Changes to a minibinder designed against ribonuclease VapC

The target is ribonuclease VapC from the Terrabacteria group.

Target sequence: MAILEAIAGTRIYLDTNIFIYAIEGYAQFETELNELFEAFDRGNLQAITSELTLAEVLVKPLIDNNAKVCLAYENAIQSSQVIEVVPINRTILRESARLRSTTNIRLPDAIHAAKAILNGCKTFLTNDKRLEALSGIDVVVLSNFFSP

Starting binder sequence: QTYANYFRRLLMLLGGNPNEETMEILADLKEEMLDRIEREREEAEDDDDDEEEFDEEERELRRLYERFEARFQ

Computed backbone of the complex, before any changes:
Amino acid sequence: MAILEAIAGTRIYLDTNIFIYAIEGYAQFETELNELFEAFDRGNLQAITSELTLAEVLVKPLIDNNAKVCLAYENAIQSSQVIEVVPINRTILRESARLRSTTNIRLPDAIHAAKAILNGCKTFLTNDKRLEALSGIDVVVLSNFFSP
Amino acid sequence: QTYANYFRRLLMLLGGNPNEETMEILADLKEEMLDRIEREREEAEDDDDDEEEFDEEERELRRLYERFEARFQ
């Protein structure tokens, strides 16, 4: 099944790993990523993510002293016509706590999920199968489209 | 066409709010991809089909950047 067929709604939340794969060019998912980002470019889908995503993607290139990759992430994770980057606020933090009270997910994942739900996203795109336990949003796991 | 599709995605991600810094990053990435294509060309066997595929990919990368650069103005 093509990834676009699994997408519900037009507002799609992207977690941190999706940006890492998209920017650094993880060959395994290039077909799926190209289809998704073409849909974003055409305006058929809108990507949503979090200011938290920036904090998460910068760790590795900061460790590696890779200023160009840091700069690429800084520029990619800004609100634009294609991507909406949502700030963290107290409402999101409360919802993340509620999600953690009913699931066994880690705090960063709960913040991402809370932002997705509270911003009207029908699809949460991730590569973490553990997030399939979330309710209130359709979780799409990128590796499910990659056949062994 | 792998590099062309990848560069198209980078243009979308990095070029949504273009400024001088963004243009410098995209120019550098274009040149890096052209260098990778050239290294792959040097490693490939010489035949006309391979050469045309490399030529087409380089042409598409340059075209994508030029179209984007023109819109930045």

All structures and effects on binding described here come from computation rather than experiment.

Phenylalanine in place of the binder's Arg9 is predicted to be harmful relative to the parent, the best design so far and here the starting sequence. Arg9, in the first helix, forms a salt bridge with target Glu30, hydrogen-bonds to Asn34 and the Ala22 backbone, and lies against Leu33 and Phe37. The mutant has no reliable binding pose, perhaps because nothing replaces those polar links.

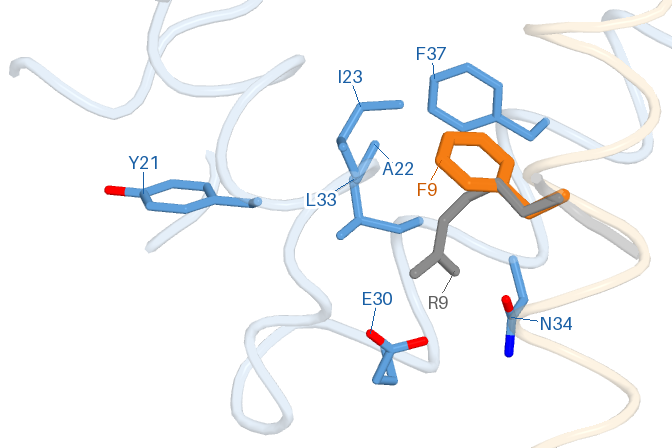
Phenylalanine in place of Arg9, overlaid on the parent's pose near Ala22, Glu30, Asn34 and Phe37, with the old side chain gray, the new one orange and target residues blue. Dashes in these pictures mark polar contacts in a single prediction; the description keeps to bonds found in a majority of the models.

Isoleucine in place of the binder's Leu14 is predicted to be harmless but no improvement, so the parent stays. Leu14 rests on target Ala72 and Ala76. Isoleucine is similarly sized and hydrophobic, but its placement is too uncertain to assign contacts.

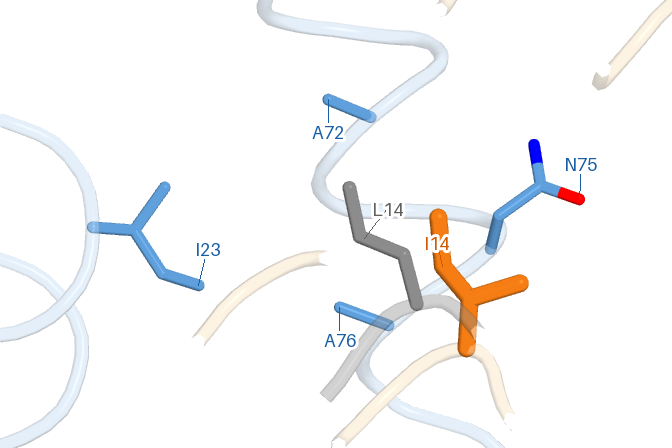
Isoleucine in place of Leu14, with target Ala72, Asn75 and Ala76.

Aspartate in place of the binder's Leu13 is expected to reduce affinity and is not kept. Leu13 contacts target Ile23 and Phe37, whereas the mutant cannot be placed with confidence. Burying a charge against these nonpolar side chains is probably costly.

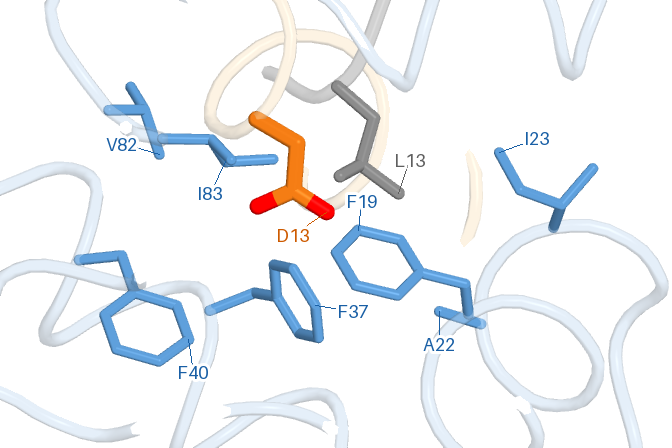
Aspartate in place of Leu13, overlaid on the parent's pose near target Phe19, Ile23 and Phe37.

With glutamate in place of the binder's Asn17, the predicted effect is neutral and the parent stands. This loop residue only grazes target Gln78 and Ser79, and glutamate makes no persistent contact, so little seems to be at stake.

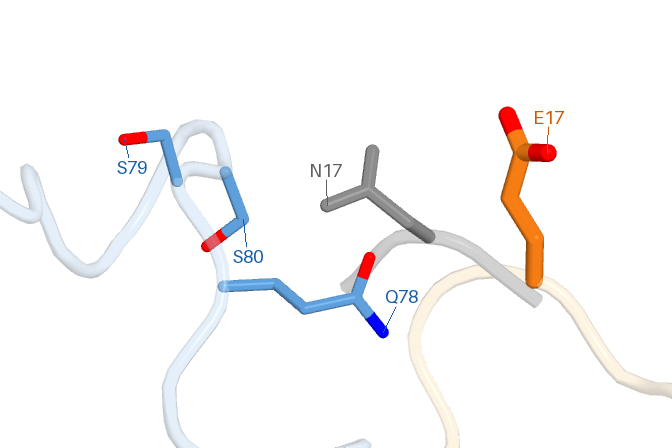
Glutamate in place of Asn17, with target Gln78, Ser79 and Ser80.

Glutamine in place of the binder's Tyr6 is expected to enhance affinity, and this mutant becomes the parent. Tyr6 touches target Ile23 and Gly25 and hydrogen-bonds to the Ile23 backbone. Glutamine retains these contacts and also reaches Glu24, bonding to its backbone; a flexible amide may suit this exposed main chain better than a ring. Elsewhere, binder Thr2, Leu13 and Ile25 gain contacts with target Glu30, Ala76 and Ala72, respectively, while binder Glu21 leaves Leu71.

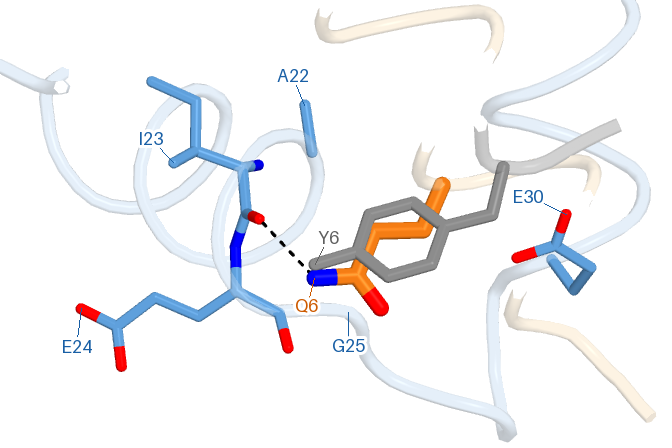
Glutamine in place of Tyr6, with target Ile23, Glu24 and Gly25.

Isoleucine in place of the binder's Arg9 is predicted to be harmful, and arginine stays. No dependable pose emerges. A short, branched hydrocarbon cannot reproduce the salt bridge to target Glu30 or the hydrogen bond to Ala22, which may explain the loss.

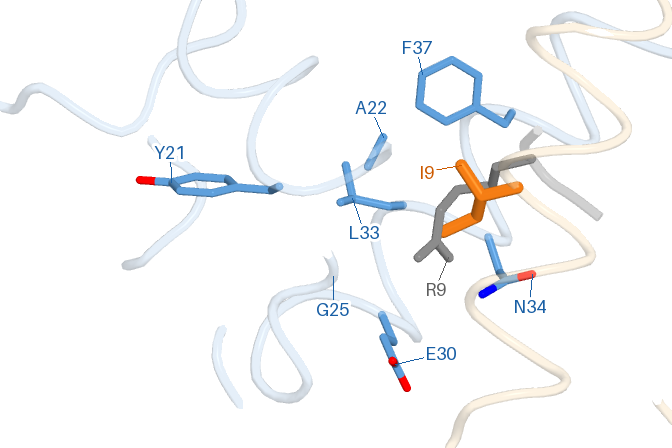
Isoleucine in place of Arg9, with target Ala22, Glu30, Leu33 and Phe37.

A mutant with phenylalanine in place of the binder's Leu10 is expected to have reduced affinity and is set aside. The ring contacts target Ala72 and Ala76 instead of Ile23, while binder Gln6 loses its packing against Ile23 and Leu14 loses Ala76. The extra bulk appears to disturb its neighbors.

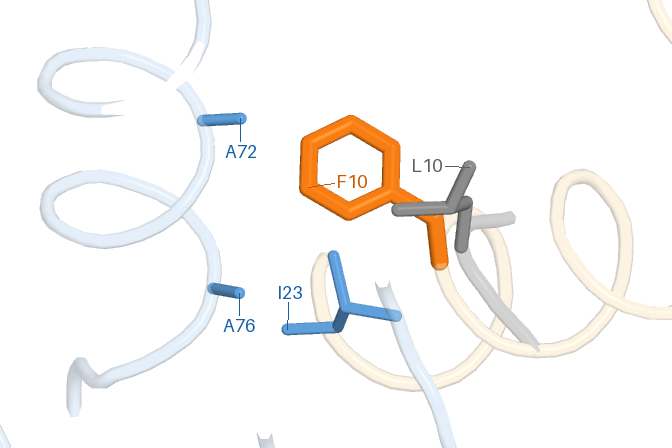
Phenylalanine in place of Leu10, with target Ile23, Ala72 and Ala76.

Asparagine in place of the binder's Thr2, together with isoleucine in place of Leu14, is predicted to be helpful, and both are carried forward. Near the N-terminus, Asn2 only brushes target Glu30, which threonine lay against, and Ile14 keeps Asn75 but gives up Ala76. Binder Leu10 gains target Ala72 and Leu13 gains Phe19 and Ile83, although Gln6 loses both hydrogen bonds and Ile25 loses Ala72. Better seating of the leucines could account for the benefit, which cannot be assigned to either change.

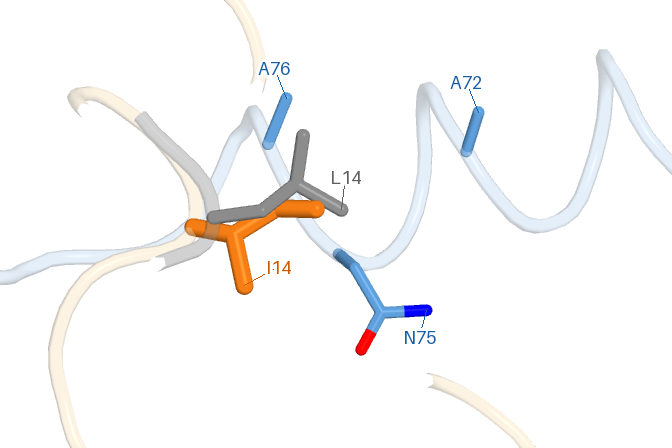
Isoleucine in place of Leu14, with target Ala72, Asn75 and Ala76.

Phenylalanine in place of Arg9, proline in place of Gly16 and tyrosine in place of Leu29 are together expected to enhance the binder's affinity, giving a new parent. Phe9 gives up arginine's polar links but lies against target Ala22, Leu33, Asn34 and Phe37, while binder Asn5 and Arg8 now hydrogen-bond to Asn34. In the loop, Pro16 meets target Gln81, where glycine had no lasting contact. In the second helix, Tyr29 covers target Lys68, Val69 and Ala72, where leucine only skimmed Ala72.

Binder Leu10 also gains target Ala76, whereas Leu13 loses Ile23 and Ile83, and Asp28 loses Lys68. No single change can be credited. Since Phe9 alone was predicted to harm the starting design, its value seems to depend on context, perhaps on neighbors supplying the polar bonds.

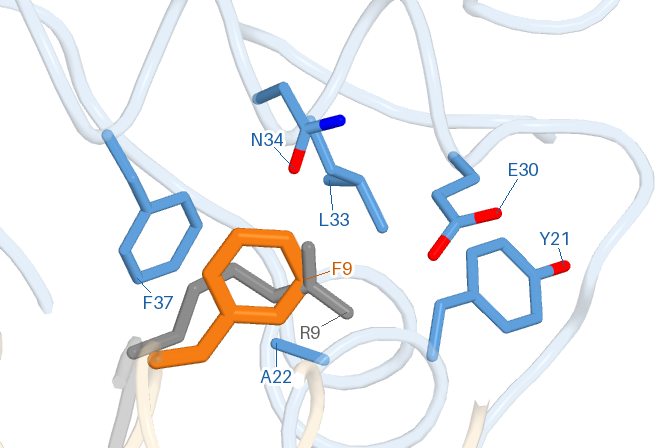
Phenylalanine in place of Arg9, with target Ala22, Leu33, Asn34 and Phe37.

Tyrosine in place of the binder's Asn5 is predicted to be very harmful and is dropped. Asn5 hydrogen-bonds to both target Glu30 and Asn34, and the mutant has no trustworthy pose. A long aromatic side chain probably cannot make the same close pair of bonds.

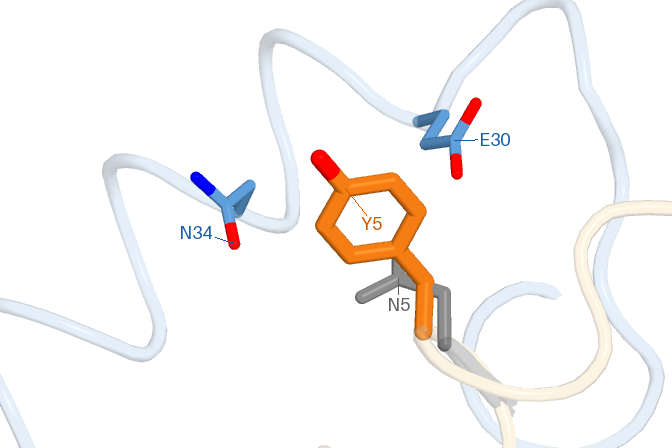
Tyrosine in place of Asn5, with target Glu30 and Asn34.

Combining tyrosine in place of the binder's Arg8 with alanine in place of Leu10 is expected to reduce affinity sharply, so neither is retained. Arg8 bonds to target Asn34, and Leu10 spans Ile23, Ala72 and Ala76. The mutant's pose is uncertain; the loss of arginine's bond, a gap left by alanine, or both could be responsible.

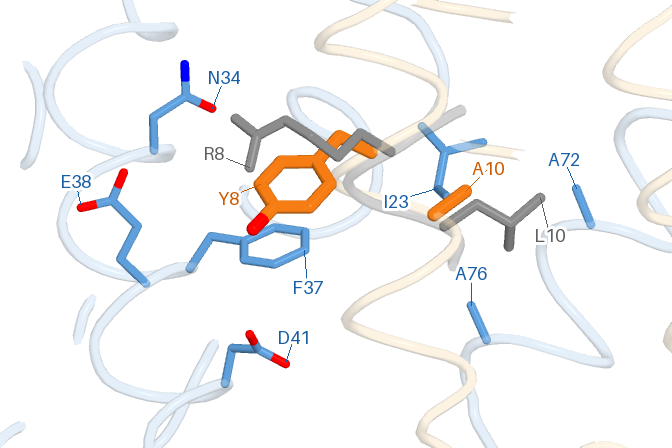
Tyrosine in place of Arg8 and alanine in place of Leu10, with target Ile23, Asn34, Ala72 and Ala76.

For proline in place of the binder's Phe9 with leucine in place of Glu32, the predicted effect is severely harmful, and the parent is unchanged. Phe9 covers the patch around target Leu33 and Phe37, and Glu32 lies against Lys68. No convincing pose remains. Proline may disrupt the first helix, and leucine removes a charge complementary to lysine, but these effects are not separated.

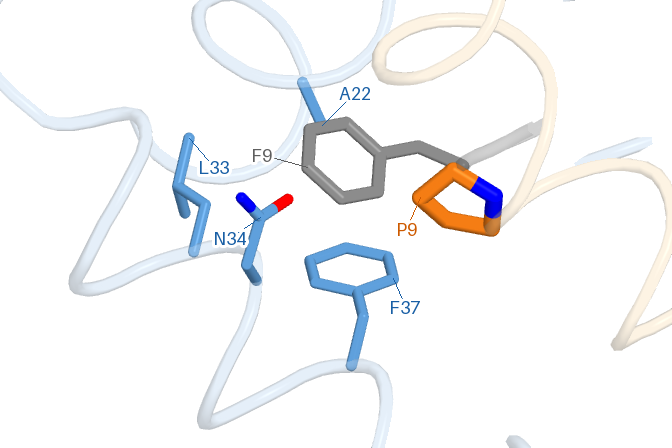
Proline in place of Phe9, overlaid on the parent's pose near target Ala22, Leu33, Asn34 and Phe37.

A binder with histidine in place of Gln6, phenylalanine in place of Arg8 and leucine in place of Gly15 is expected to lose affinity and is not adopted. His6 hydrogen-bonds to the backbone of target Ile23 and Gly25 but no longer packs against Ile23. Phe8 trades the Asn34 bond for contact with Phe37 and Glu38. Leu15 finds no stable partner, where glycine grazed target Val82. Binder Met12 gains target Phe40 and Val82 and Asn5 gains packing on Glu30, but Leu10 loses Ala72 and Ala76, and Leu13 loses its backbone bond to Ser80. The losses apparently outweigh the gains.

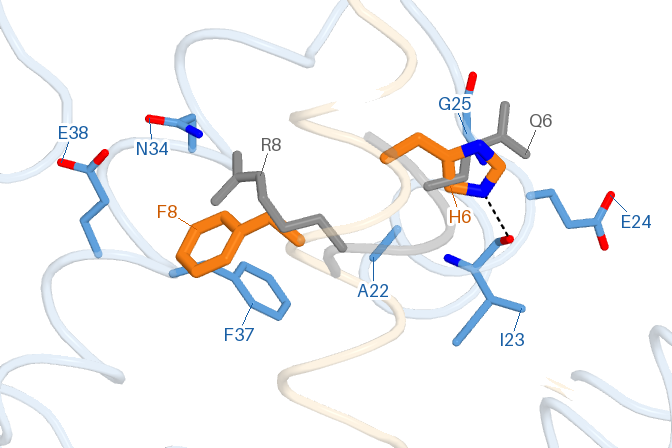
Histidine in place of Gln6 and phenylalanine in place of Arg8, with target Ile23, Gly25, Asn34, Phe37 and Glu38.

Phenylalanine in place of the binder's Leu10, now on the Tyr29-bearing parent, is predicted to be very harmful, and leucine stays. The ring keeps target Ala72 and Ala76 but again misses Ile23. Binder Tyr29 loses target Lys68 and Val69, and Ile14 loses Asn75, although Leu13 gains Ile23 and Ile25 gains Asn75. As before, the ring seems to crowd nearby residues.

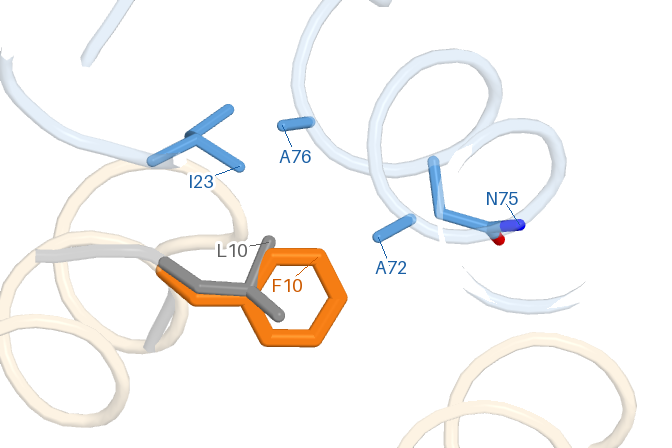
Phenylalanine in place of Leu10, with target Ile23, Ala72, Asn75 and Ala76.

Methionine in place of the binder's Pro16 plus arginine in place of Glu32 is expected to reduce affinity greatly, and both are discarded. The parent's residues touch target Gln81 and Lys68, respectively, while the mutant lacks a well-defined pose. Methionine may loosen the loop and arginine may repel Lys68; either could contribute.

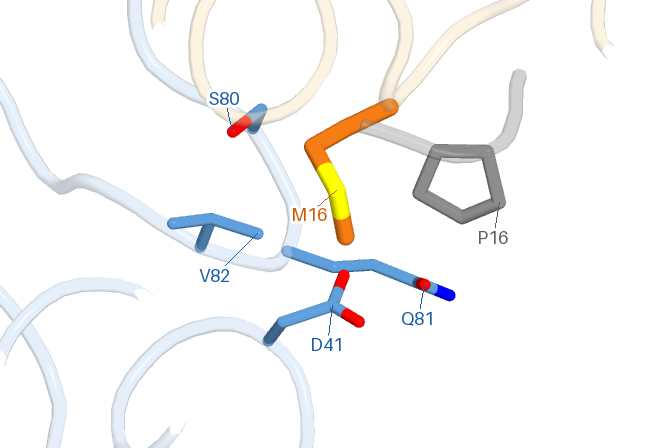
Methionine in place of Pro16, overlaid on the parent's pose near target Ser80, Gln81 and Val82.

Isoleucine in place of the binder's Met12 is predicted to be helpful and is kept. It preserves the contacts with target Phe37 and Asp41 and adds Phe40. A compact, branched side chain plausibly fits this aromatic patch better than flexible methionine.

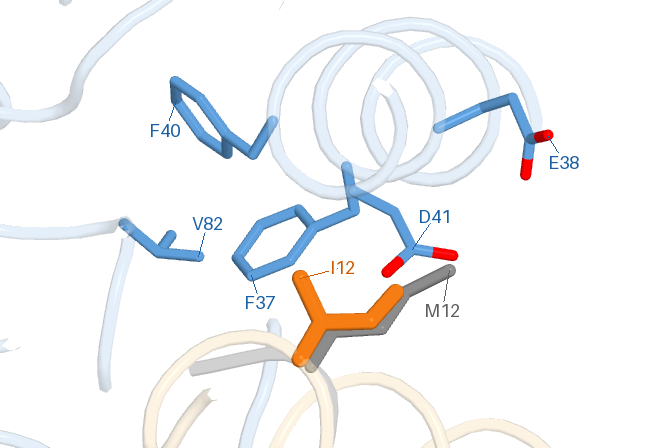
Isoleucine in place of Met12, with target Phe37, Phe40 and Asp41.

This mutant is the best design overall, with a confidently modelled interface and a predicted large improvement over the start. It carries the new residues Asn2, Gln6, Phe9, Ile12, Ile14, Pro16 and Tyr29.

Final binder sequence: QNYANQFRFLLILIGPNPNEETMEILADYKEEMLDRIEREREEAEDDDDDEEEFDEEERELRRLYERFEARFQ

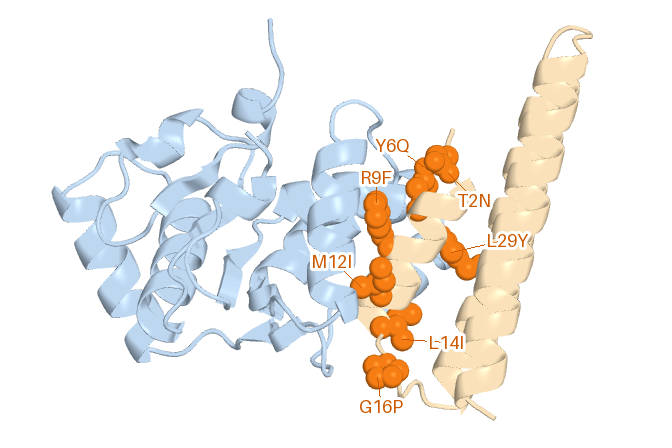
The final complex, with the target pale blue, the binder pale orange and side chains that differ from the start shown as orange spheres.

The predictions favor a first helix with a hydrophobic center: binder Phe9 against target Leu33 and Phe37, Leu10 across Ile23, Ala72 and Ala76, Ile12 against Phe37 and Phe40, and Leu13 against Phe19, Phe37 and Ala76. Beside it they favor polar side chains, with binder Asn2, Asn5 and Arg8 hydrogen-bonding to target Glu30, Asn34 or both, and Gln6 lying along Ile23 to Gly25. Binder Pro16 at target Gln81, Ile14 and Thr22 at Asn75, Ile25 at Leu71, and Tyr29 and Glu32 at Lys68 extend the interface, though their individual worth is not established.

The predictions argue against aspartate at binder position 13, a bulky ring at 5 or 10, and replacing Arg9 with a nonpolar residue as a lone change. Proline at 9, alanine at 10, aromatics at 8 and replacements of Pro16 or Glu32 are also suspect, but were tested only in combination.